The target is bacterial 5-hydroxyisourate hydrolase.

Target sequence: MGKLTTHVLDTANGKPGTNIIISLYQRTDSGSTLIKSTTTNHDGRTDEPLLEGQSLTAGKYELVFETAQYFRAIGVEVDEIPFLDDVVIRFGLNNTEQHYHVPLLVSPYSFSTYRGS

Starting nanobody, numbered sequentially along the chain: QVQLVESGGGVVQPGRSLRLSCAASGFTYRTLGDGWYRQAPGKQRELVASIFTLSGTIYYADSVKGRFTISRDNSKNTMYLQMNSLKPEDTAVYYCAKVIAPSEDDMEMVWGQGTQVTVSS

The two are predicted to dock like this:
């Protein structure tokens, strides 16, 4: 059974990125269509996979992480117009039987992602 | 599993240098990044310097830019922090950390025990 998962680590503070709003979109010729919006839990994960089973379809996708809101909420000083605002990752899914893990390592000044699985 | 051991801390005068080492041992999972953090008395832990493994990107906190240098010797599985022109405000316990991926859906931080650096005039 295939699934799409994510995990957020706050590298500025060395801890999981908790209560970060994540939105998953499917990209189409006419734009992006929202599939799901959720938040990260205590461990910086989502309680359920972003996609699993029949909802995991091949296509182009986009994850939006509301990271500036997170850093403000935990008391990190950011400018009125933050350097990194939302972090957006665009990626593709091909094999619907595969486990796709798309994590985020993030600070107010940089981020990194990779395919975990 | 993975254990991190810092060394090289001590008491020095302002303007002097220290080199911290972080040796990793045990089973090595895929490493995503390496970093040095510090915590001064009564303050929250802060990131001092880091290296992201895939991009090779290096970050330094503004307070240490130009004075501190992070480096890695992969053959010895050891990370270093060269600290030059030390100031009293650099006084803290310094921790090394690794971000590892022990499984397909897992990402975690591994921490060392910390080494004390004291800069006093």
């Amino acid at each position: 059974m295939g699934k799409l998962t994510t995990h957020v680590l706050d590298t500025a503070n060395g801890k999981p990125g908790t209560n970060i709003i994540i939105s998953l979109y499917q990209r189409t010729d006419s734009g992006s269509t929202l599939i799901k919006s959720t938040t990260t839990n205590h461990d910086g994960r989502t309680d359920e996979p972003l996609l699993e089973g029949q909802s995991l379809t091949a296509g182009k996708y986009e994850l939006v992480f509301e990271t500036a809101q997170y850093f403000r909420a935990i008391g990190v000083e950011v400018d009125e117009i933050p350097f990194l605002d939302d972090v957006v990752i665009r990626f593709g899914l091909n094999n619907t039987e595969q486990h796709y893990h798309v994590p985020l390592l993030v600070s107010p000044y940089s981020f990194s992602t990779y395919r975990g699985s | 599993q993975v254990q991190l051991v810092e060394s090289g801390g001590g008491v020095v005068q302002p303007g002097r240098s220290l080199r911290l080492s972080c040796a990793a041992s045990g089973f090595t999972y895929r490493t995503l990044g390496d970093g040095w953090y510090r915590q001064a008395p009564g303050k929250q832990r802060e990131l001092v310097a880091s290296i992201f493994t895939l991009s090779g990107t290096i970050y330094y906190a503004d307070s240490v830019k130009g004075r501190f240098t992070i480096s890695r010797d992969n053959s010895k599985n050891t990370m270093y922090l060269q600290m030059n022109s030390l100031k009293p405000e650099d006084t803290a316990v310094y921790y090394c950390a690794k971000v590892i991926a022990p499984s397909e859906d897992d990402m975690e931080m591994v921490w060392g025990q910390g080494t004390q650096v004291t800069v006093s005039s």

All structures, and the effect of every mutation on binding, are inferred by computation rather than measured.

## Candidate 1: glutamate at 105

Carrying glutamate in place of Asp105, the binder is predicted to bind about as well as the starting design, our first incumbent. This CDR3 aspartate hydrogen-bonds through its backbone to the target's Arg45. Glutamate keeps the charge but reaches one carbon farther, instead hydrogen-bonding to the target's His99 and resting against His101. The exchange appears even, and the incumbent stays.

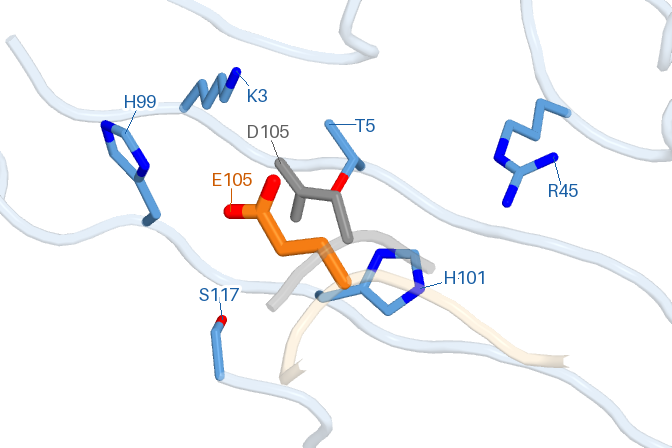
Glutamate (orange) in place of Asp105 (gray), with target residues including Arg45, His99 and His101 in blue. In every panel, a dashed line is a polar contact in that particular model; the text follows the consensus of the predictions, so the two can differ.

## Candidate 2: phenylalanine at 106

Consider phenylalanine in place of Asp106, which leaves predicted binding much as it is. CDR3 gives up a salt bridge to the target's Arg45, and the new ring lies against that arginine and His7. Next door, the binder's Asp105 trades its backbone hydrogen bond to Arg45 for contact with the target's His101. Either packing compensates or the salt bridge is worth little. The mutation is not kept.

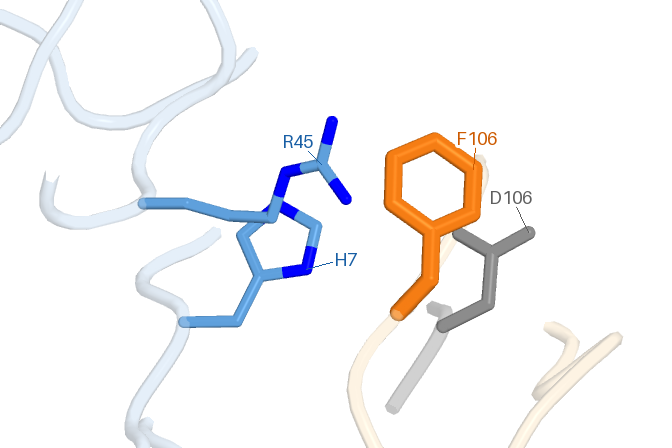
Phenylalanine in place of Asp106, beside the target's His7 and Arg45.

## Candidate 3: tyrosine at 30

The variant assessed here has tyrosine in place of Arg30, and its predicted binding is weaker than the incumbent's. The arginine, in CDR1, leans on the target's Tyr114. The mutant cannot be placed reliably on the target, so there are no new contacts to explain the decline. Arg30 stays.

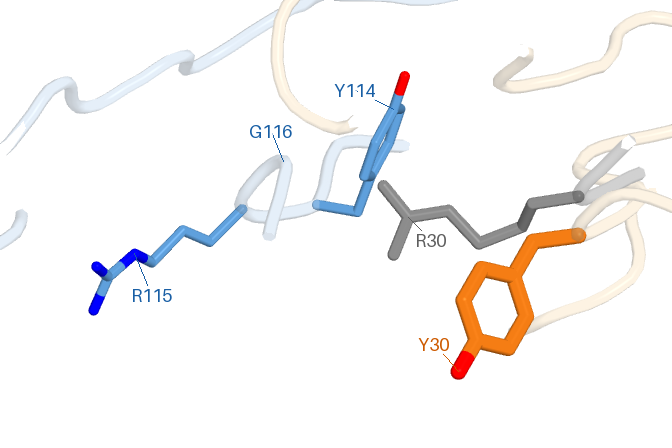
Tyrosine in place of Arg30, with the target's Tyr114, Arg115 and Gly116.

## Candidate 4: serine at 105

With serine in place of Asp105, the binder is expected to bind less well than the incumbent. The modelled arrangement is too uncertain to show what becomes of the backbone hydrogen bond to the target's Arg45. Since glutamate is tolerated and the small, neutral serine is not, charge or reach may matter here. Aspartate is retained.

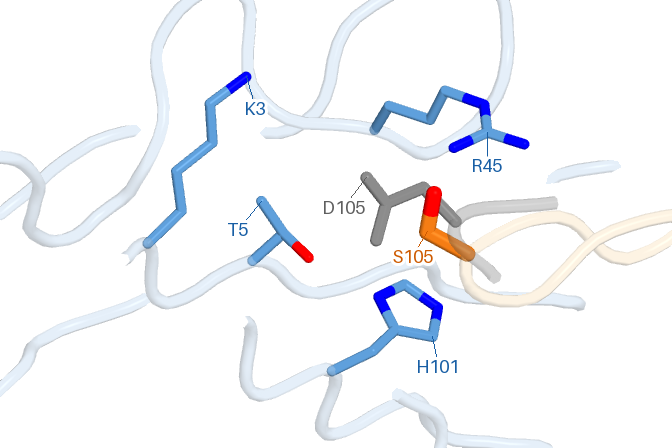
Serine in place of Asp105, with the target's Lys3, Thr5, Arg45 and His101.

## Candidate 5: leucine at 52

Consider leucine in place of Phe52, which makes little difference to computed binding. The CDR2 ring sits against the target's Leu105 and Ser112, both in strands, whereas the smaller leucine only grazes Ser112. Elsewhere, the binder's Asp105 picks up the target's His101. The ring's contacts seem dispensable, but the incumbent stands.

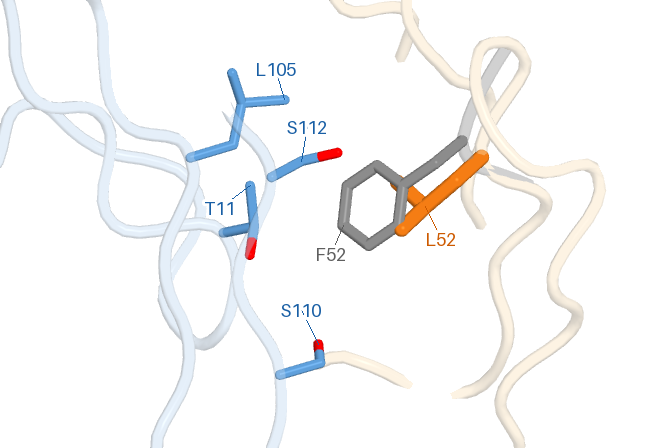
Leucine in place of Phe52, with the target's Thr11, Leu105, Ser110 and Ser112.

## Candidate 6: threonine at 55

Here the variant has threonine in place of Ser55, and its modelled binding is on par with the incumbent's. Neither residue makes lasting contact with the target from this CDR2 position, so the added methyl group probably has nothing to bury itself against. The binder's Arg30 loses touch with the target's Tyr114 at no evident cost. Serine stays.

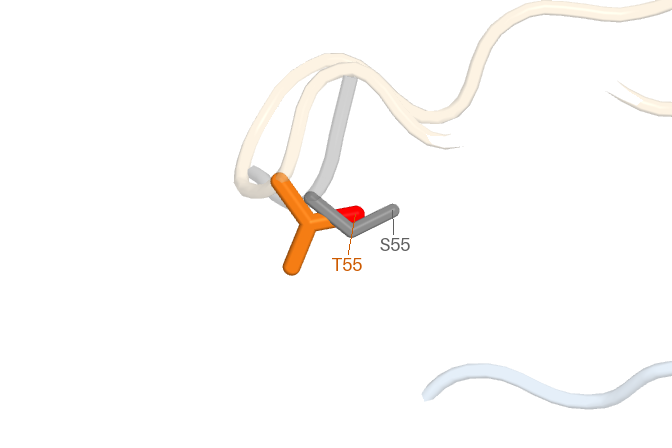
Threonine in place of Ser55, with no target residue near enough to draw.

## Candidate 7: tryptophan at 52

Carrying tryptophan in place of Phe52, the binder is essentially unchanged in predicted binding. The larger ring meets the target's Thr11 instead of Leu105 and Ser112. Neither shrinking nor enlarging this side chain shifts the outcome, which suggests a position that accepts hydrophobic residues of several sizes. Phenylalanine remains.

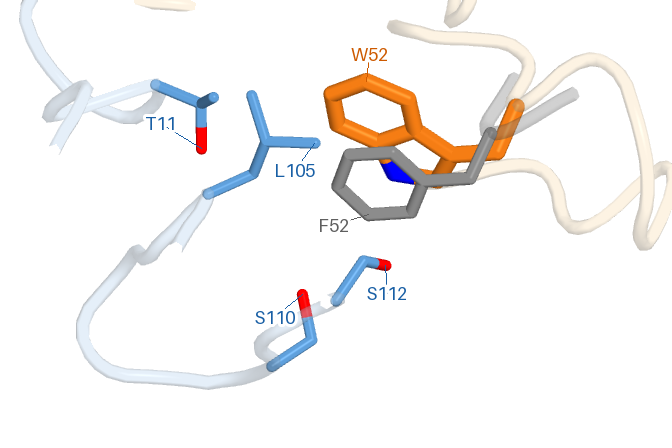
Tryptophan in place of Phe52, near the target's Thr11, Leu105 and Ser112.

## Candidate 8: asparagine at 54

Take asparagine in place of Leu54, which is expected to leave binding alone. This CDR2 leucine only brushes the target's Tyr114, and asparagine skims Thr113 and Tyr114 just as lightly. Indifference to a swap from nonpolar to polar fits a position on the rim of the interface. The mutation is set aside.

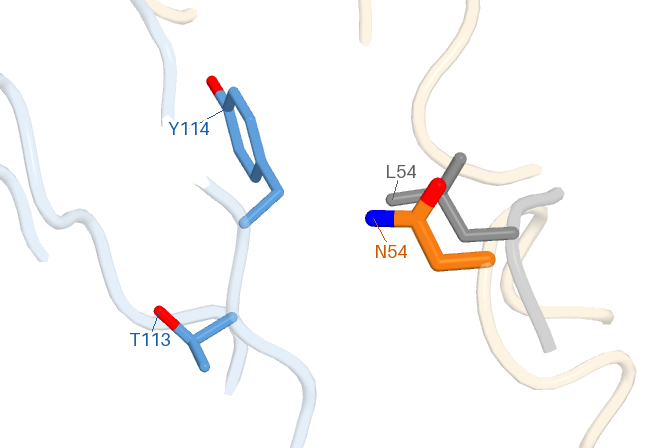
Asparagine in place of Leu54, with the target's Thr113 and Tyr114.

## Candidate 9: phenylalanine at 109

The variant under assessment has phenylalanine in place of Met109, and its predicted binding is far stronger than the incumbent's. From CDR3, methionine touches the target's Leu9 and Gly14. Phenylalanine keeps both and adds Thr11 and Lys15. Meanwhile, the binder's Asp105 gains contact with the target's His101, and the binder's Val99 parts from Leu9.

Glycine has no side chain and leaves its backbone exposed, so a broad, rigid ring plausibly covers this patch better than a slender, flexible methionine. This candidate becomes the incumbent.

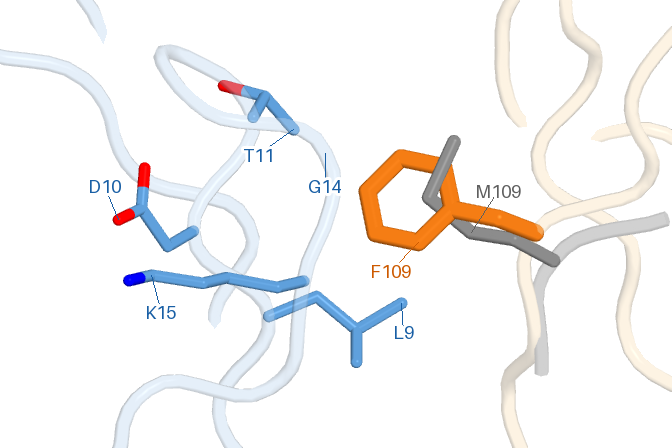
Phenylalanine in place of Met109, with the target's Leu9, Thr11, Gly14 and Lys15.

## Candidate 10: asparagine at 32

Carrying asparagine in place of Leu32, the binder is predicted to bind far more weakly than the new incumbent. In that incumbent, this CDR1 leucine lies against the target's Leu105 and Tyr114. Asparagine touches both too, and the binder's Val99 regains the target's Leu9, so the contacts alone do not explain the drop. A likely cost is taking a polar amide out of water and pressing it against largely nonpolar neighbours. Leucine is kept.

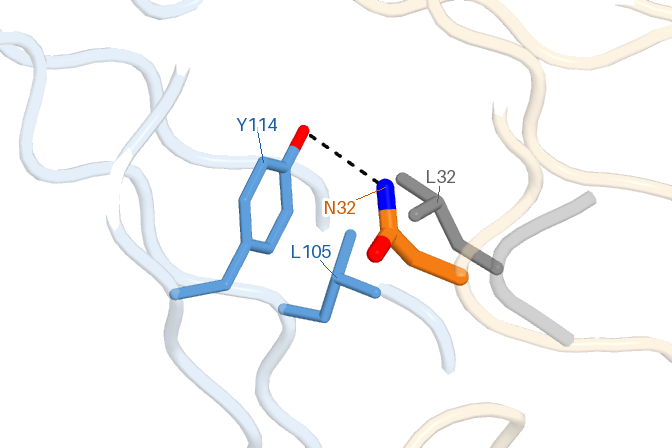
Asparagine in place of Leu32, beside the target's Leu105 and Tyr114.

## Candidate 11: tyrosine at 32

Consider tyrosine in place of Leu32, which sharply worsens computed binding. It holds on to the target's Tyr114 but loses Leu105, and the binder's Arg30 also leaves Tyr114. Gains elsewhere do not compensate: the binder's Val99 meets the target's Leu9, and its Glu104 hydrogen-bonds to the target's His99. A long ring with a polar tip may fit poorly where a compact aliphatic group sits well. Leucine again stays.

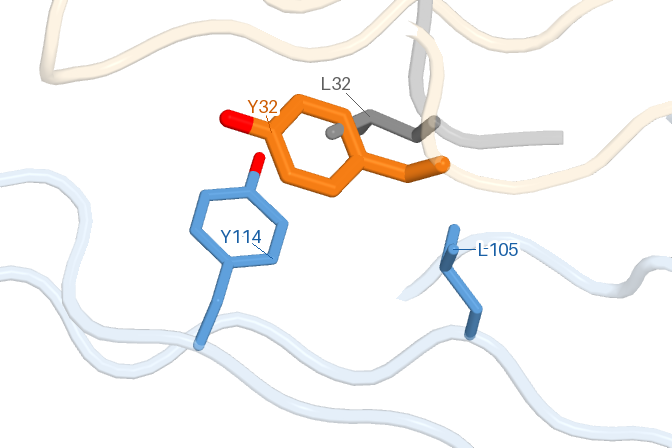
Tyrosine in place of Leu32, beside the target's Leu105 and Tyr114.

## Candidate 12: tryptophan at 33

This variant has tryptophan in place of Gly33, and its modelled binding is stronger than the incumbent's. Glycine offers the target no consistent contact from this CDR1 position, whereas the indole ring reaches Thr11 and Leu105, apparently filling unused space.

The surroundings adjust. The binder's Val99 recovers the target's Leu9, while its Arg30 and Tyr37 stop packing against the target's Tyr114 and Thr11, respectively. A backbone hydrogen bond between the binder's Leu47 and the target's Ala12 also goes. The new packing seems to outweigh these losses, and the incumbent now carries both Trp33 and Phe109.

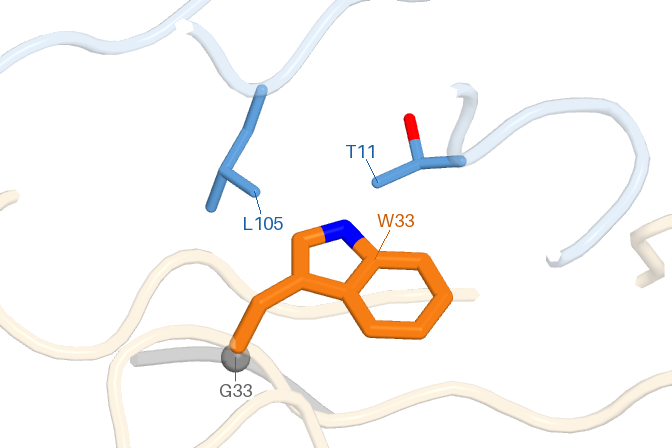
Tryptophan in place of Gly33, with the target's Thr11 and Leu105.

## Candidate 13: glutamine at 33

With glutamine in place of Trp33, the binder falls behind the incumbent in predicted binding. Glutamine still reaches the target's Thr11 but not Leu105, and the binder's own Arg45, in the framework, loses a hydrogen bond to the backbone of the target's Asn13. The binder's Tyr37 and Leu54 gain contacts with the target's Thr11 and Tyr114, respectively. Glycine and glutamine both miss Leu105, so covering that hydrophobic residue may be tryptophan's advantage. Trp33 is retained.

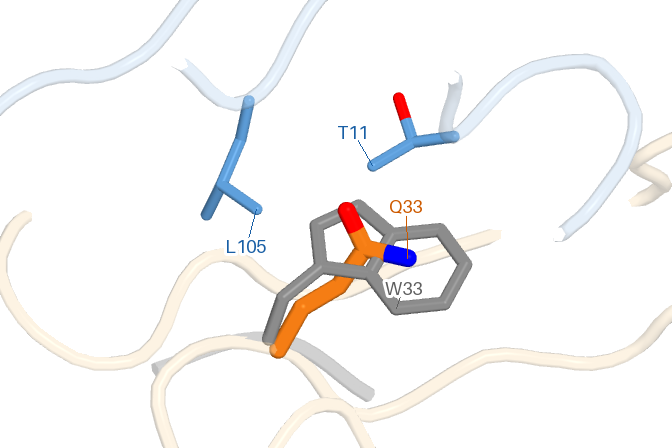
Glutamine in place of Trp33, with the target's Thr11 and Leu105.

## Candidate 14: asparagine at 106

Consider asparagine in place of Asp106, which is predicted to have little effect on binding. The amide has nearly the shape of the acid but no charge, and the salt bridge to the target's Arg45 becomes a hydrogen bond. A neutral partner appears to serve this arginine about equally well. The incumbent is unchanged.

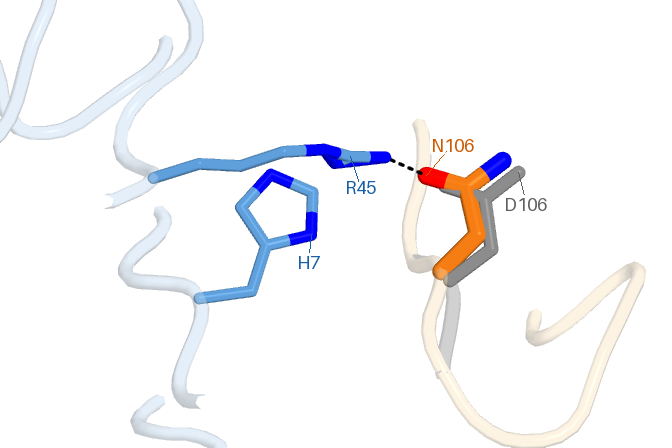
Asparagine in place of Asp106, near the target's His7 and Arg45.

## Candidate 15: serine at 106

Here serine stands in place of Asp106, and computed binding is level with the incumbent's. The salt bridge disappears, leaving only glancing contact with the target's His7, Arg45, His101 and Tyr114. Together with phenylalanine and asparagine, this suggests that the bridge adds little overall, as often happens when charged groups must give up water to pair. Aspartate stays.

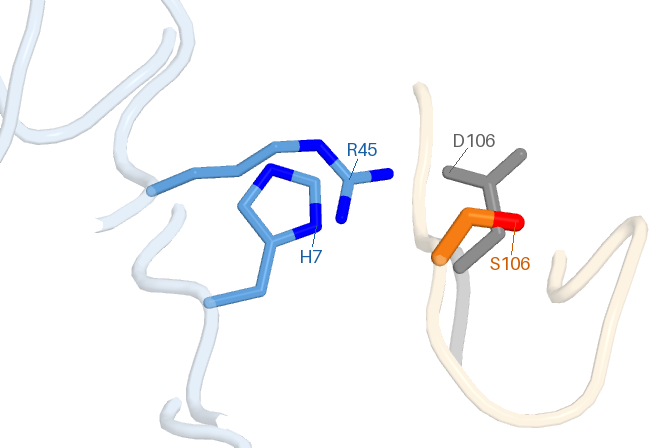
Serine in place of Asp106, near the target's His7 and Arg45.

## Candidate 16: leucine at 52, revisited

Carrying leucine in place of Phe52, now alongside Trp33 and Phe109, the binder is expected to bind about as well as the incumbent. In this setting the ring touches the target's Leu105, Phe111 and Ser112, and leucine retains only Ser112. The same result in both backgrounds strengthens the inference that the ring is not essential. The mutation is not adopted.

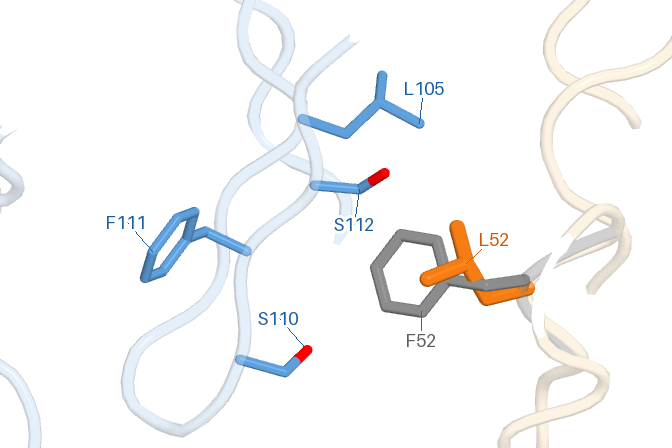
Leucine in place of Phe52, with the target's Leu105, Ser110, Phe111 and Ser112.

## Candidate 17: isoleucine at 99

Take isoleucine in place of Val99, which leaves modelled binding about where it is. Both branched side chains reach from CDR3 to the target's Leu9 and Leu105, a natural hydrophobic match. The extra carbon finds no new partner, and the binder's Phe109 slips off the target's Thr11 without a clear penalty. Valine remains.

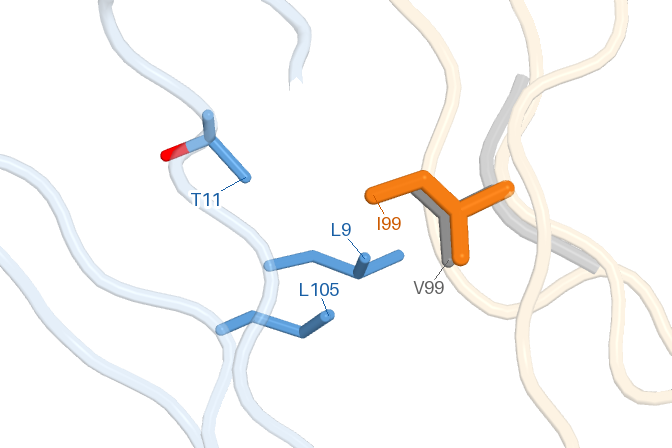
Isoleucine in place of Val99, with the target's Leu9, Thr11 and Leu105.

## Candidate 18: methionine at 109

The variant assessed here restores methionine in place of Phe109, and its predicted binding is far weaker than the incumbent's. Of the target's Leu9, Thr11, Gly14 and Lys15, methionine touches only Gly14. The binder's Arg45 also loses its hydrogen bond to the target's Asn13 backbone, and the binder's Asp105 leaves the target's His101. Trp33 apparently cannot make up for the missing ring, and Phe109 is kept.

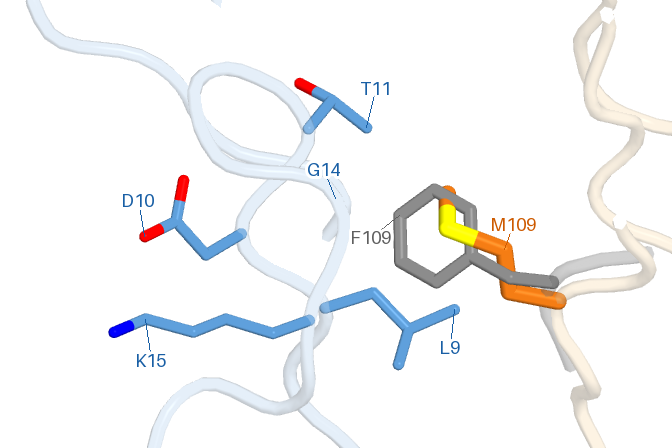
Methionine in place of Phe109, with the target's Leu9, Thr11, Gly14 and Lys15.

## Candidate 19: valine at 32

Carrying valine in place of Leu32, the binder roughly matches the incumbent in predicted binding. Both residues rest against the target's Tyr114. Set beside asparagine and tyrosine, this points to a preference for a compact aliphatic side chain, although those two are tested without Trp33 next door. Leucine stays.

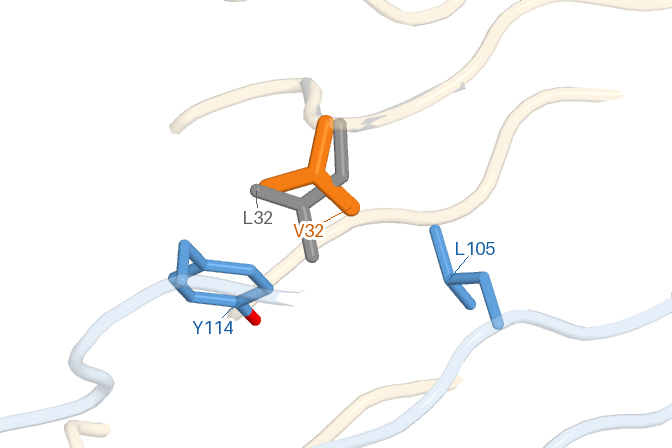
Valine in place of Leu32, beside the target's Leu105 and Tyr114.

## The resulting design

The best design overall is candidate 12, with tryptophan in place of Gly33 and phenylalanine in place of Met109. It is predicted to bind far better than the starting nanobody, and its interface is modelled with moderate confidence.

Final sequence: QVQLVESGGGVVQPGRSLRLSCAASGFTYRTLWDGWYRQAPGKQRELVASIFTLSGTIYYADSVKGRFTISRDNSKNTMYLQMNSLKPEDTAVYYCAKVIAPSEDDMEFVWGQGTQVTVSS

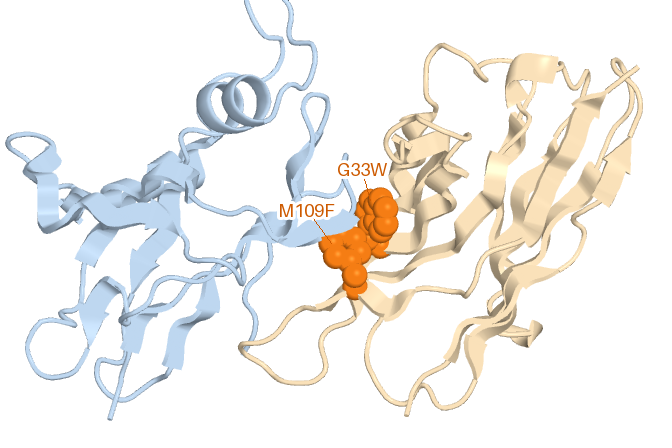
The whole final complex, with the target in pale blue, the binder in pale orange, and the changed side chains, Trp33 and Phe109, as orange spheres.

## What this target wants

The predictions favor hydrophobic coverage of the target's stretch from Leu9 to Lys15 and of nearby Leu105. On the binder, that means above all phenylalanine at 109, lying across the target's Leu9, Thr11, Gly14 and Lys15, and then tryptophan at 33, spanning Thr11 and Leu105. Position 32 is best kept compact and aliphatic, leucine or valine, against the target's Tyr114. Valine or isoleucine serves at binder position 99, and either acidic residue at 105.

The binder's Met107 also nestles among the target's His7, Leu9, Pro103, Leu105 and Tyr114, while its framework residues Tyr37, Arg45, Leu47 and Trp111 meet the target from Thr11 to Gly14. None of these is mutated, so their importance is untested. Binder positions 52, 54, 55 and 106 accept every substitution tried, without predicted gain.

The predictions argue against methionine at binder position 109 and asparagine or tyrosine at 32 most strongly, and also against glycine or glutamine at 33, tyrosine at 30 and serine at 105. They favor large rings at 33 and 109 specifically, rather than added bulk wherever the binder meets the target.